Client: Which surface of the immunity protein Imm1 does my nanobody cover? Here are the sequences, each numbered sequentially rather than by an antibody scheme.

Target: MTFRSKETLDAWIEEFQQFGYPLVVKVIPQDGSLGRDTGLVGITMMNAQTVTYIEPDVPGGNTWRITFESRDTDLRLGAGGALALSTELAMVSALCAFLETKSHAFVGEDPADADELRPD

Starting binder: QVQLVESGGGLVQAGDSLTLSCAASGRIFFINSVGWFRQHPGKEREFVASINWEDGSTYYADSVKGRFTISRDDVKNMVYLQMNSLKPEDTAVYYCAAALGDTISTDSQDYGYWGQGTQVTVSS

Backbone model:
Amino acid sequence: MTFRSKETLDAWIEEFQQFGYPLVVKVIPQDGSLGRDTGLVGITMMNAQTVTYIEPDVPGGNTWRITFESRDTDLRLGAGGALALSTELAMVSALCAFLETKSHAFVGEDPADADELRPD
Amino acid sequence: QVQLVESGGGLVQAGDSLTLSCAASGRIFFINSVGWFRQHPGKEREFVASINWEDGSTYYADSVKGRFTISRDDVKNMVYLQMNSLKPEDTAVYYCAAALGDTISTDSQDYGYWGQGTQVTVSS
Repeated sequence: MTFRSKETLDAWIEEFQQFGYPLVVKVIPQDGSLGRDTGLVGITMMNAQTVTYIEPDVPGGNTWRITFESRDTDLRLGAGGALALSTELAMVSALCAFLETKSHAFVGEDPADADELRPD
Repeated sequence: QVQLVESGGGLVQAGDSLTLSCAASGRIFFINSVGWFRQHPGKEREFVASINWEDGSTYYADSVKGRFTISRDDVKNMVYLQMNSLKPEDTAVYYCAAALGDTISTDSQDYGYWGQGTQVTVSS
């Protein structure tokens, strides 16, 4: 199981941002209970007023998942807004893939116990 | 989810003051700004005031400038609307709303999360 500090995630996001994607990303602090990272990769979706973040599928895992949380109101977009949203989604996908790549490289000599990767 | 709960509404007399509160919970780190809207009977929601969550800058509808003050308590995750010199025309259901994008807007459609509303009634 590979723990990532908020500081590590901040550094990964800084590296990703150097690629020039105009995606608004920040690492939100969170407690590290249950083996969770102490940062959550939050996305500001300009064309979908929806809480969106990327996190490991399981704590310490190398597979990352994008969560689009539920909304109180319908999302209503014109054609231009929908096109802009599709562009944002492409960038979020790229970030998720980047985080997976960084996670694989980060799992050096740490003993990643299989039991710590099992969902309970 | 971002949850918003308003409180502090009620019946008051013209010229009175009233403070509305909005408690934010859940994914509050995602909030960019919080606004107050109001809905008069039979009408669309209209913008009242907003505050930027990070820098505290404020915006007001012309109809409330000088009478209403929006403020926040970022320790308690509360937003307040201090309403002074209330008029019968201020009678409405008041809603707290949150925008997550980098938007300073008077359009209710730019706000993704809404409270249940609190009634303010100002009798003459």

Consultant: It covers a strand surface around target I28, G42, V51 and Y53, plus loops bearing M46, Q49 and E69 to D72. CDR1 lies mainly on the strands and CDR3 on the loops. All structures and outcomes here are computed, not measured. Each round is compared with the reference, the best design so far.

Client: What happens to affinity when D110T is introduced into the binder?

Consultant: Predicted affinity holds steady, so the reference stands. Aspartate and threonine both just graze target Q49, suggesting this CDR3 charge matters little.

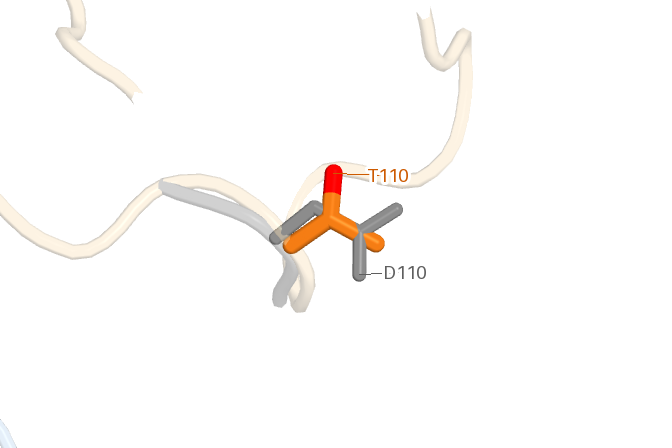
D110T, with no target residue near enough to draw; close-ups show old side chains gray, new ones orange and target residues blue. In every panel, a dashed line is a polar contact in that particular model; the text follows the consensus of the predictions, so the two can differ.

Client: Does R27L help or hurt?

Consultant: It hurts badly in the prediction. In CDR1, R27 lies against target V51, Y53 and E69, hydrogen bonding to Y53 and forming a salt bridge with E69. Leucine can make neither bond, which probably explains why no reliable binding arrangement emerges.

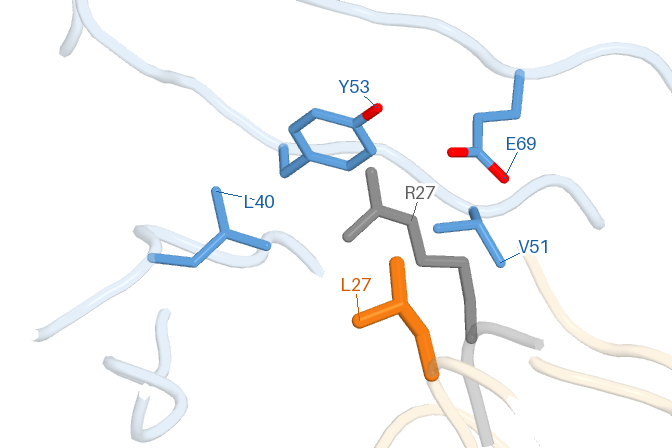
R27L beside target V51, Y53 and E69.

Client: Would R27E, F30Y and G112E together mature affinity?

Consultant: No, predicted affinity erodes sharply, and the binder's placement becomes uncertain. R27E puts negative charge near target E69, F30Y adds a hydroxyl to a CDR1 ring nestled among target I28, G42, V51, T52 and Y53, and G112E adds acid near target D72. Repulsion is plausible, but no single substitution can be blamed.

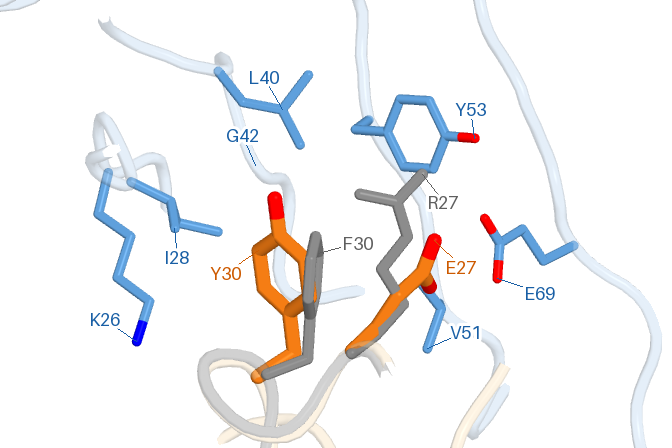
R27E and F30Y, overlaid on the earlier pose, near target I28, Y53 and E69.

Client: Is the I28A, S33A, D102Y variant predicted to strengthen or weaken binding?

Consultant: Predicted to weaken it. Binder A28 newly touches target Y53, position 33 still lacks steady contact, and position 102 trades target M46 for Q49. Binder Q1 and F29 each lose a hydrogen bond, to target S70 and K26 respectively, perhaps outweighing the gains.

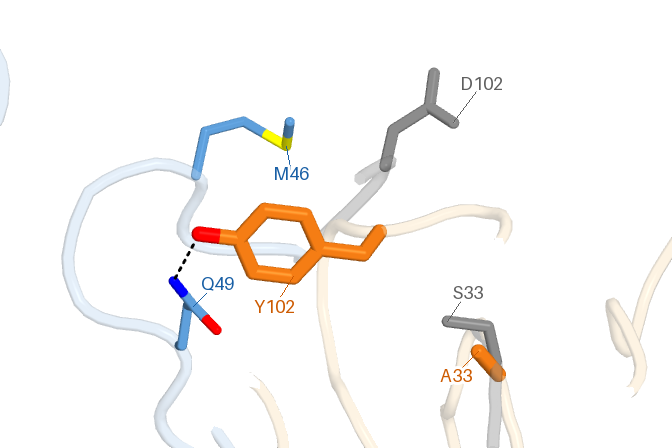
D102Y and S33A, with target M46 and Q49.

Client: My colleague thinks F30I binds more poorly than the reference. Is that true?

Consultant: Yes, it is predicted to bind far more poorly, with no dependable docking. Isoleucine is hydrophobic too, but its shorter, branched shape probably cannot cover the patch over target G42 as a flat ring does.

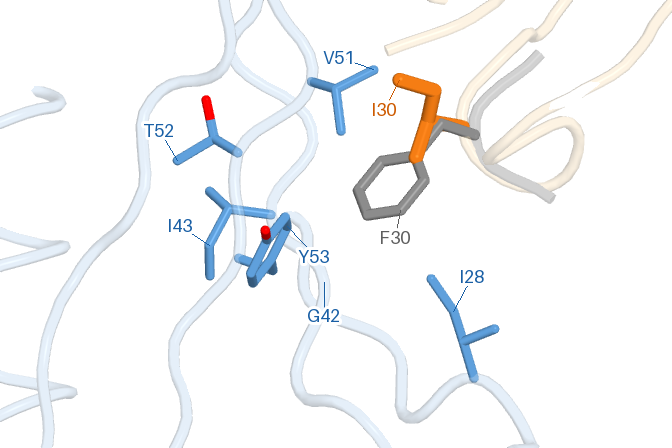
F30I, overlaid on the earlier pose, near target I28, G42 and Y53.

Client: What happens with F29Q, L100Q and Y113F?

Consultant: Predicted affinity falls steeply, leaving no trustworthy complex. Binder F29 rests on target I28, and L100 on target Q49, T50 and V51, so glutamines make both contacts more polar. Y113F removes the hydroxyl from a residue that hydrogen bonds to the backbone of target V51 and S70. Their shares cannot be separated.

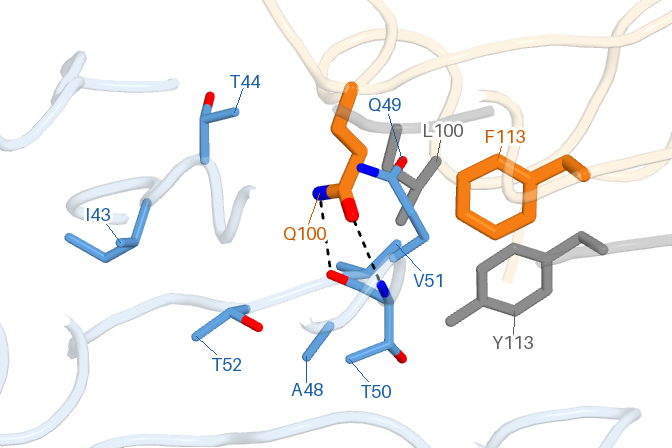
L100Q and Y113F near target Q49, T50 and V51.

Client: Does F30G help or hurt?

Consultant: It hurts severely in the prediction, and the binder finds no convincing position. Glycine removes the whole ring, presumably uncovering the patch between target I28 and Y53 while loosening CDR1.

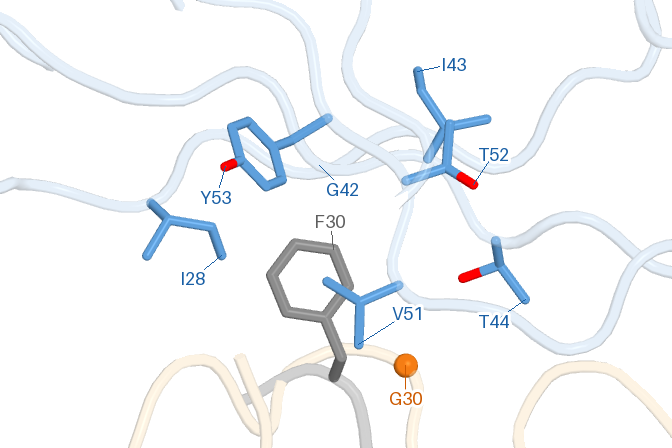
F30G beside target I28, G42, V51 and Y53.

Client: Would G112P count as affinity-maturing?

Consultant: Yes, it matures predicted affinity and becomes the reference. Glycine only brushes the target, whereas proline sits against target Q49 and R71 and makes a backbone hydrogen bond with D72. Binder Y113 also gains a hydrogen bond to target T50. Proline's ring may hold CDR3 in a suitable shape.

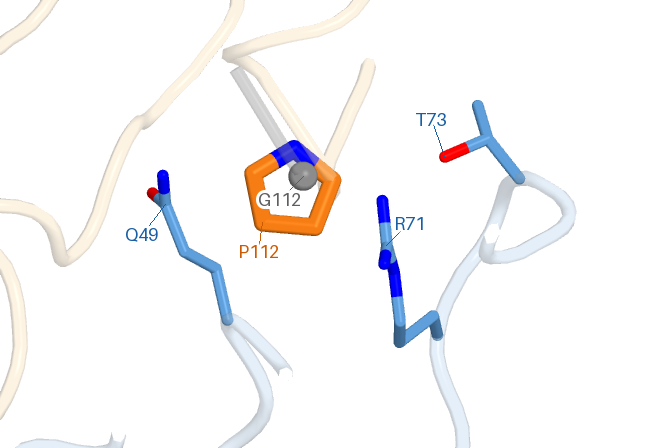
G112P with target Q49, R71 and T73.

Client: And does P112L strengthen or weaken binding?

Consultant: It is predicted to weaken it greatly. Leucine keeps proline's contacts and adds target T50, but neighbouring binder Y113 loses its hydrogen bonds to target T50 and V51 and its contact with R71. Shape seems to matter more here than hydrophobic bulk.

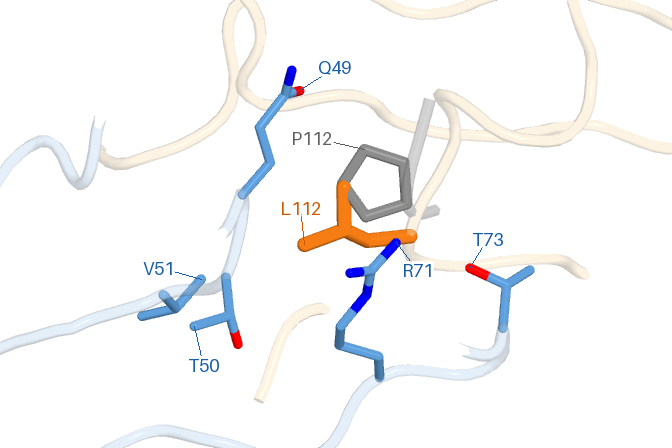
P112L beside target Q49, T50 and R71.

Client: Is my colleague right that G101I, D102P and Y113F together bind more poorly?

Consultant: No, predicted binding is stronger, and all three carry forward. Binder I101 keeps the backbone hydrogen bond to target Q49 and adds packing against M46 and Q49. Position 102 has no steady contact before or after. F113 gives up tyrosine's hydrogen bonds and target V51 but stays against R71, while binder D110 gains a backbone bond to target Q49. The added nonpolar contact may help, though no substitution is isolated.

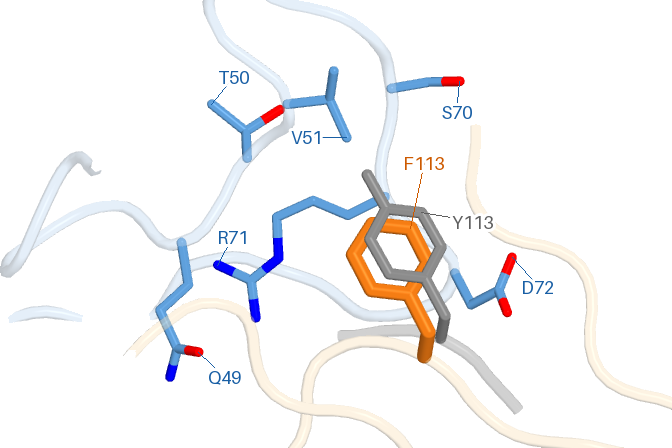
Y113F near target T50, V51, S70 and R71.

Client: What happens with R27Q, P112V and F113W?

Consultant: Predicted affinity drops heavily. Binder Q27 only skims target V51 and E69, without the salt bridge. V112 retains just target Q49, W113 shifts from target R71 to V51, and binder W114 loses its backbone bond to target D72. Both loops appear to loosen their grip.

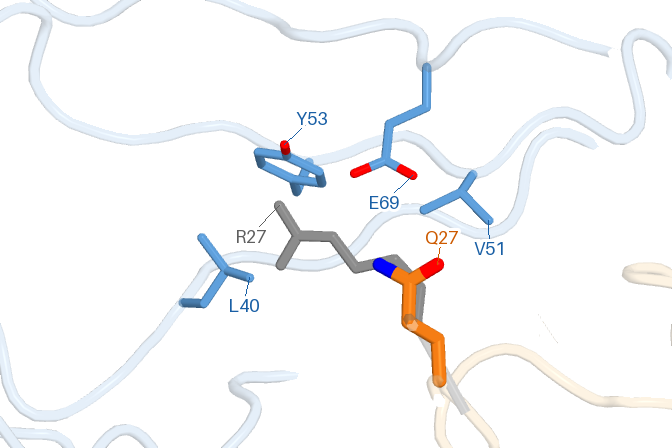
R27Q with target V51, Y53 and E69.

Client: Does F30S help or hurt?

Consultant: It hurts predicted binding. Small, polar serine keeps none of the ring's steady contacts. CDR1 seems to rearrange: binder R27 swaps target E69 for E55, binder I28 settles against target I28 and V51, and binder F29 loses its bond to target K26. The new contacts apparently fail to compensate.

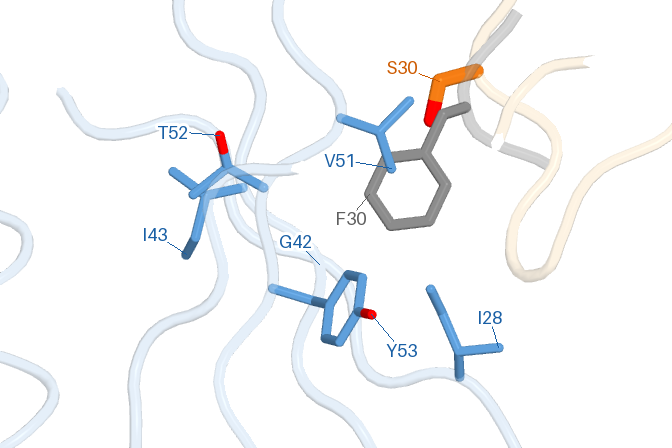
F30S near target I28, G42 and Y53.

Client: Would A99V mature affinity?

Consultant: Yes, predicted affinity improves, making this the reference. The contacts do not explain why: both CDR3 residues merely graze target Q49, and binder I101 even loses its backbone bond there.

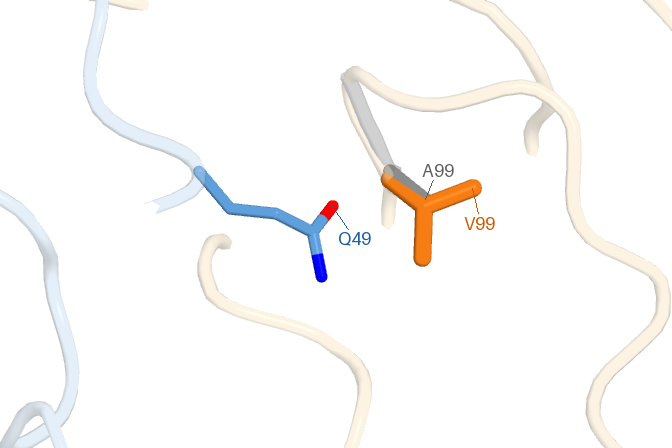
A99V beside target Q49.

Client: Is D110N predicted to strengthen or weaken binding?

Consultant: Neither; predicted binding stays about the same, and D110 remains. Both residues hydrogen bond to target Q49 through their backbone, which needs no side-chain charge.

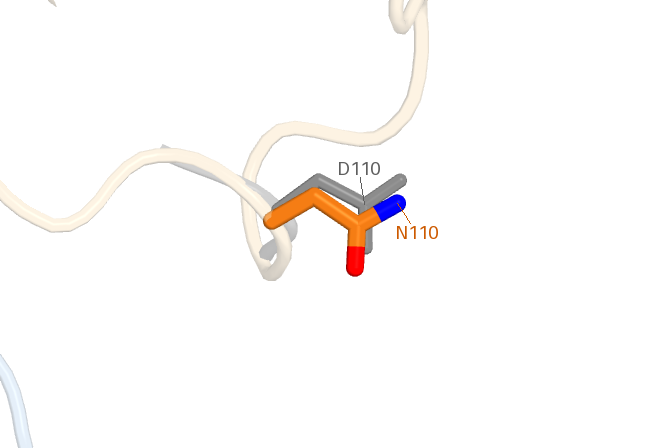
D110N, with no target residue close enough to show.

Client: My colleague expects F30W to bind more poorly. Do you agree?

Consultant: No, predicted binding is comparable, and F30 stays. Tryptophan covers the same target residues and adds hydrogen bonds to the backbone of target I43 and T52, while binder R27 gains packing on target E69. The site seems to accept a larger aromatic without rewarding the extra bonds.

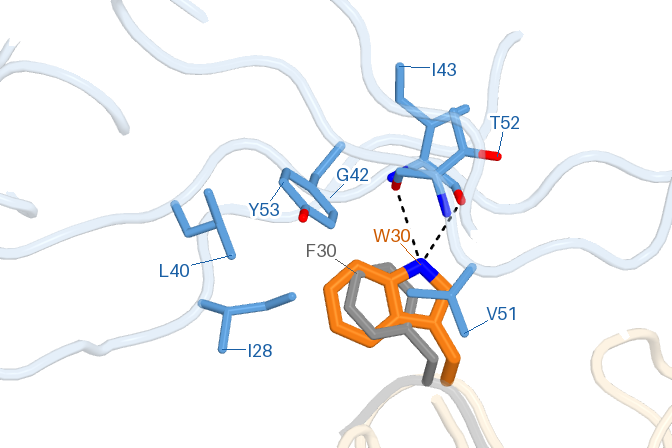
F30W among target I28, G42, I43, T52 and Y53.

Client: What happens with R27I, F30Y and L100F?

Consultant: Predicted affinity falls a long way. Binder I27 touches target I28 instead of bonding to Y53 and E69. Y30 hydrogen bonds to the backbone of target I43 and T52 but packs only against V51, while F100 preserves leucine's contacts. The CDR1 losses are the likelier cause, though that is an inference.

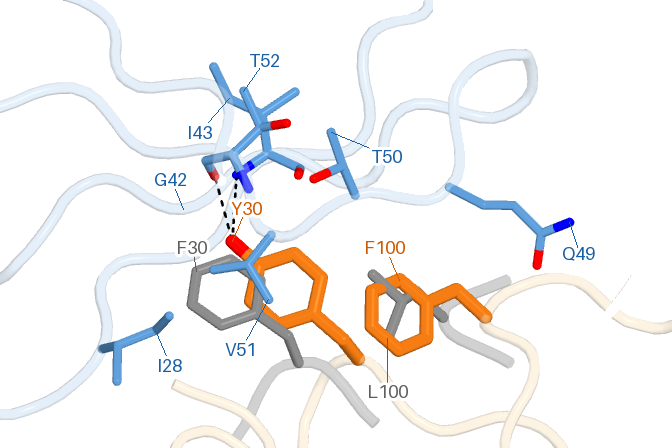
F30Y and L100F near target I43, Q49, V51 and T52.

Client: Do V99A, D110A and F113H help or hurt?

Consultant: They hurt predicted binding greatly. Positions 99 and 110 keep their contacts with target Q49, but H113 leaves target R71 and only brushes D72. Binder P112 also loses target R71 and a backbone bond to T73. The more polar histidine may suit R71 poorly, but undoing the favorable A99V could contribute too.

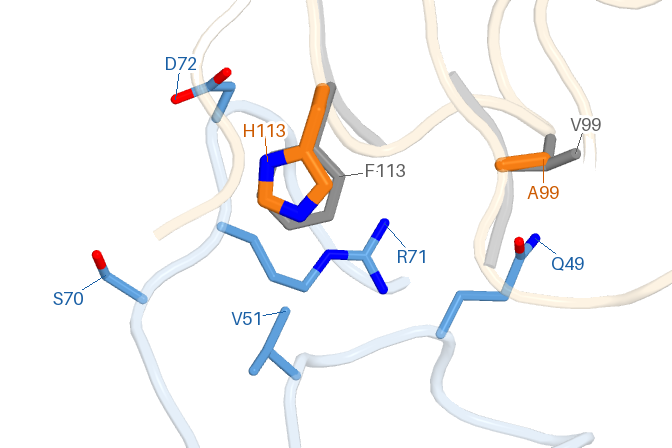
F113H and V99A with target Q49, R71 and D72.

Client: Would R27M, F29K and P112K be affinity-maturing?

Consultant: No, they erode predicted affinity severely, and no credible arrangement remains. Methionine cannot form the salt bridge with target E69, while the lysines bring positive charge near target K26 and R71, replacing rings that pack on the target. Any of these could contribute.

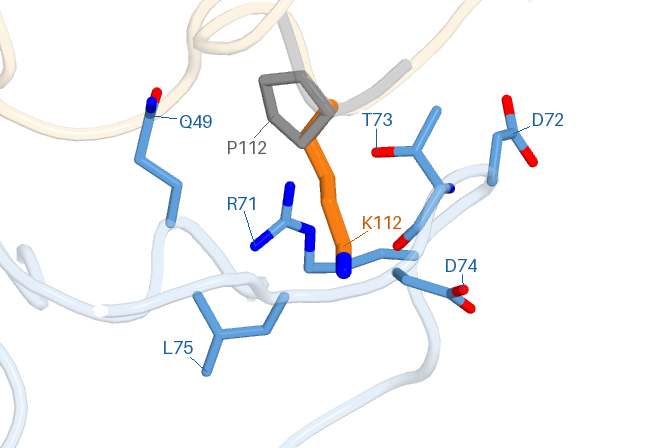
P112K, overlaid on the earlier pose, near target Q49, R71 and D72.

Client: Which design is best overall?

Consultant: The one carrying A99V, G101I, D102P, G112P and Y113F. It is predicted to bind far better than the start, with a confidently modelled interface in which binder P102 also touches target M46.

Its sequence is: QVQLVESGGGLVQAGDSLTLSCAASGRIFFINSVGWFRQHPGKEREFVASINWEDGSTYYADSVKGRFTISRDDVKNMVYLQMNSLKPEDTAVYYCAAVLIPTISTDSQDYPFWGQGTQVTVSS

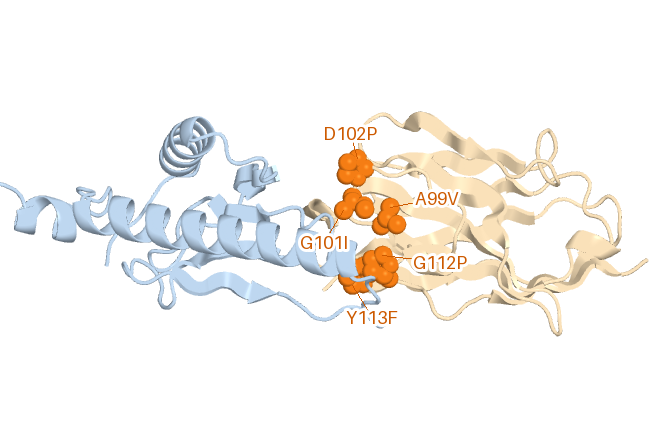
The whole final complex, with the target pale blue, the binder pale orange and side chains differing from the start as orange spheres.

Client: So what does this target want from a binder?

Consultant: In CDR1, the predictions favor arginine at 27, reaching target Y53 and E69, and phenylalanine or tryptophan at 30, over target G42. In CDR3, they favor valine at 99 and proline at 112, beside target Q49 and R71. The best design also places nonpolar F29 on target I28, L100 and I101 around target Q49, and F113 on target R71, although these are never varied alone. Binder position 110 tolerates threonine or asparagine.

The predictions argue against replacing R27, putting small or branched residues at 30, and trading P112 for leucine. Extra contacts alone do not guarantee better predicted binding.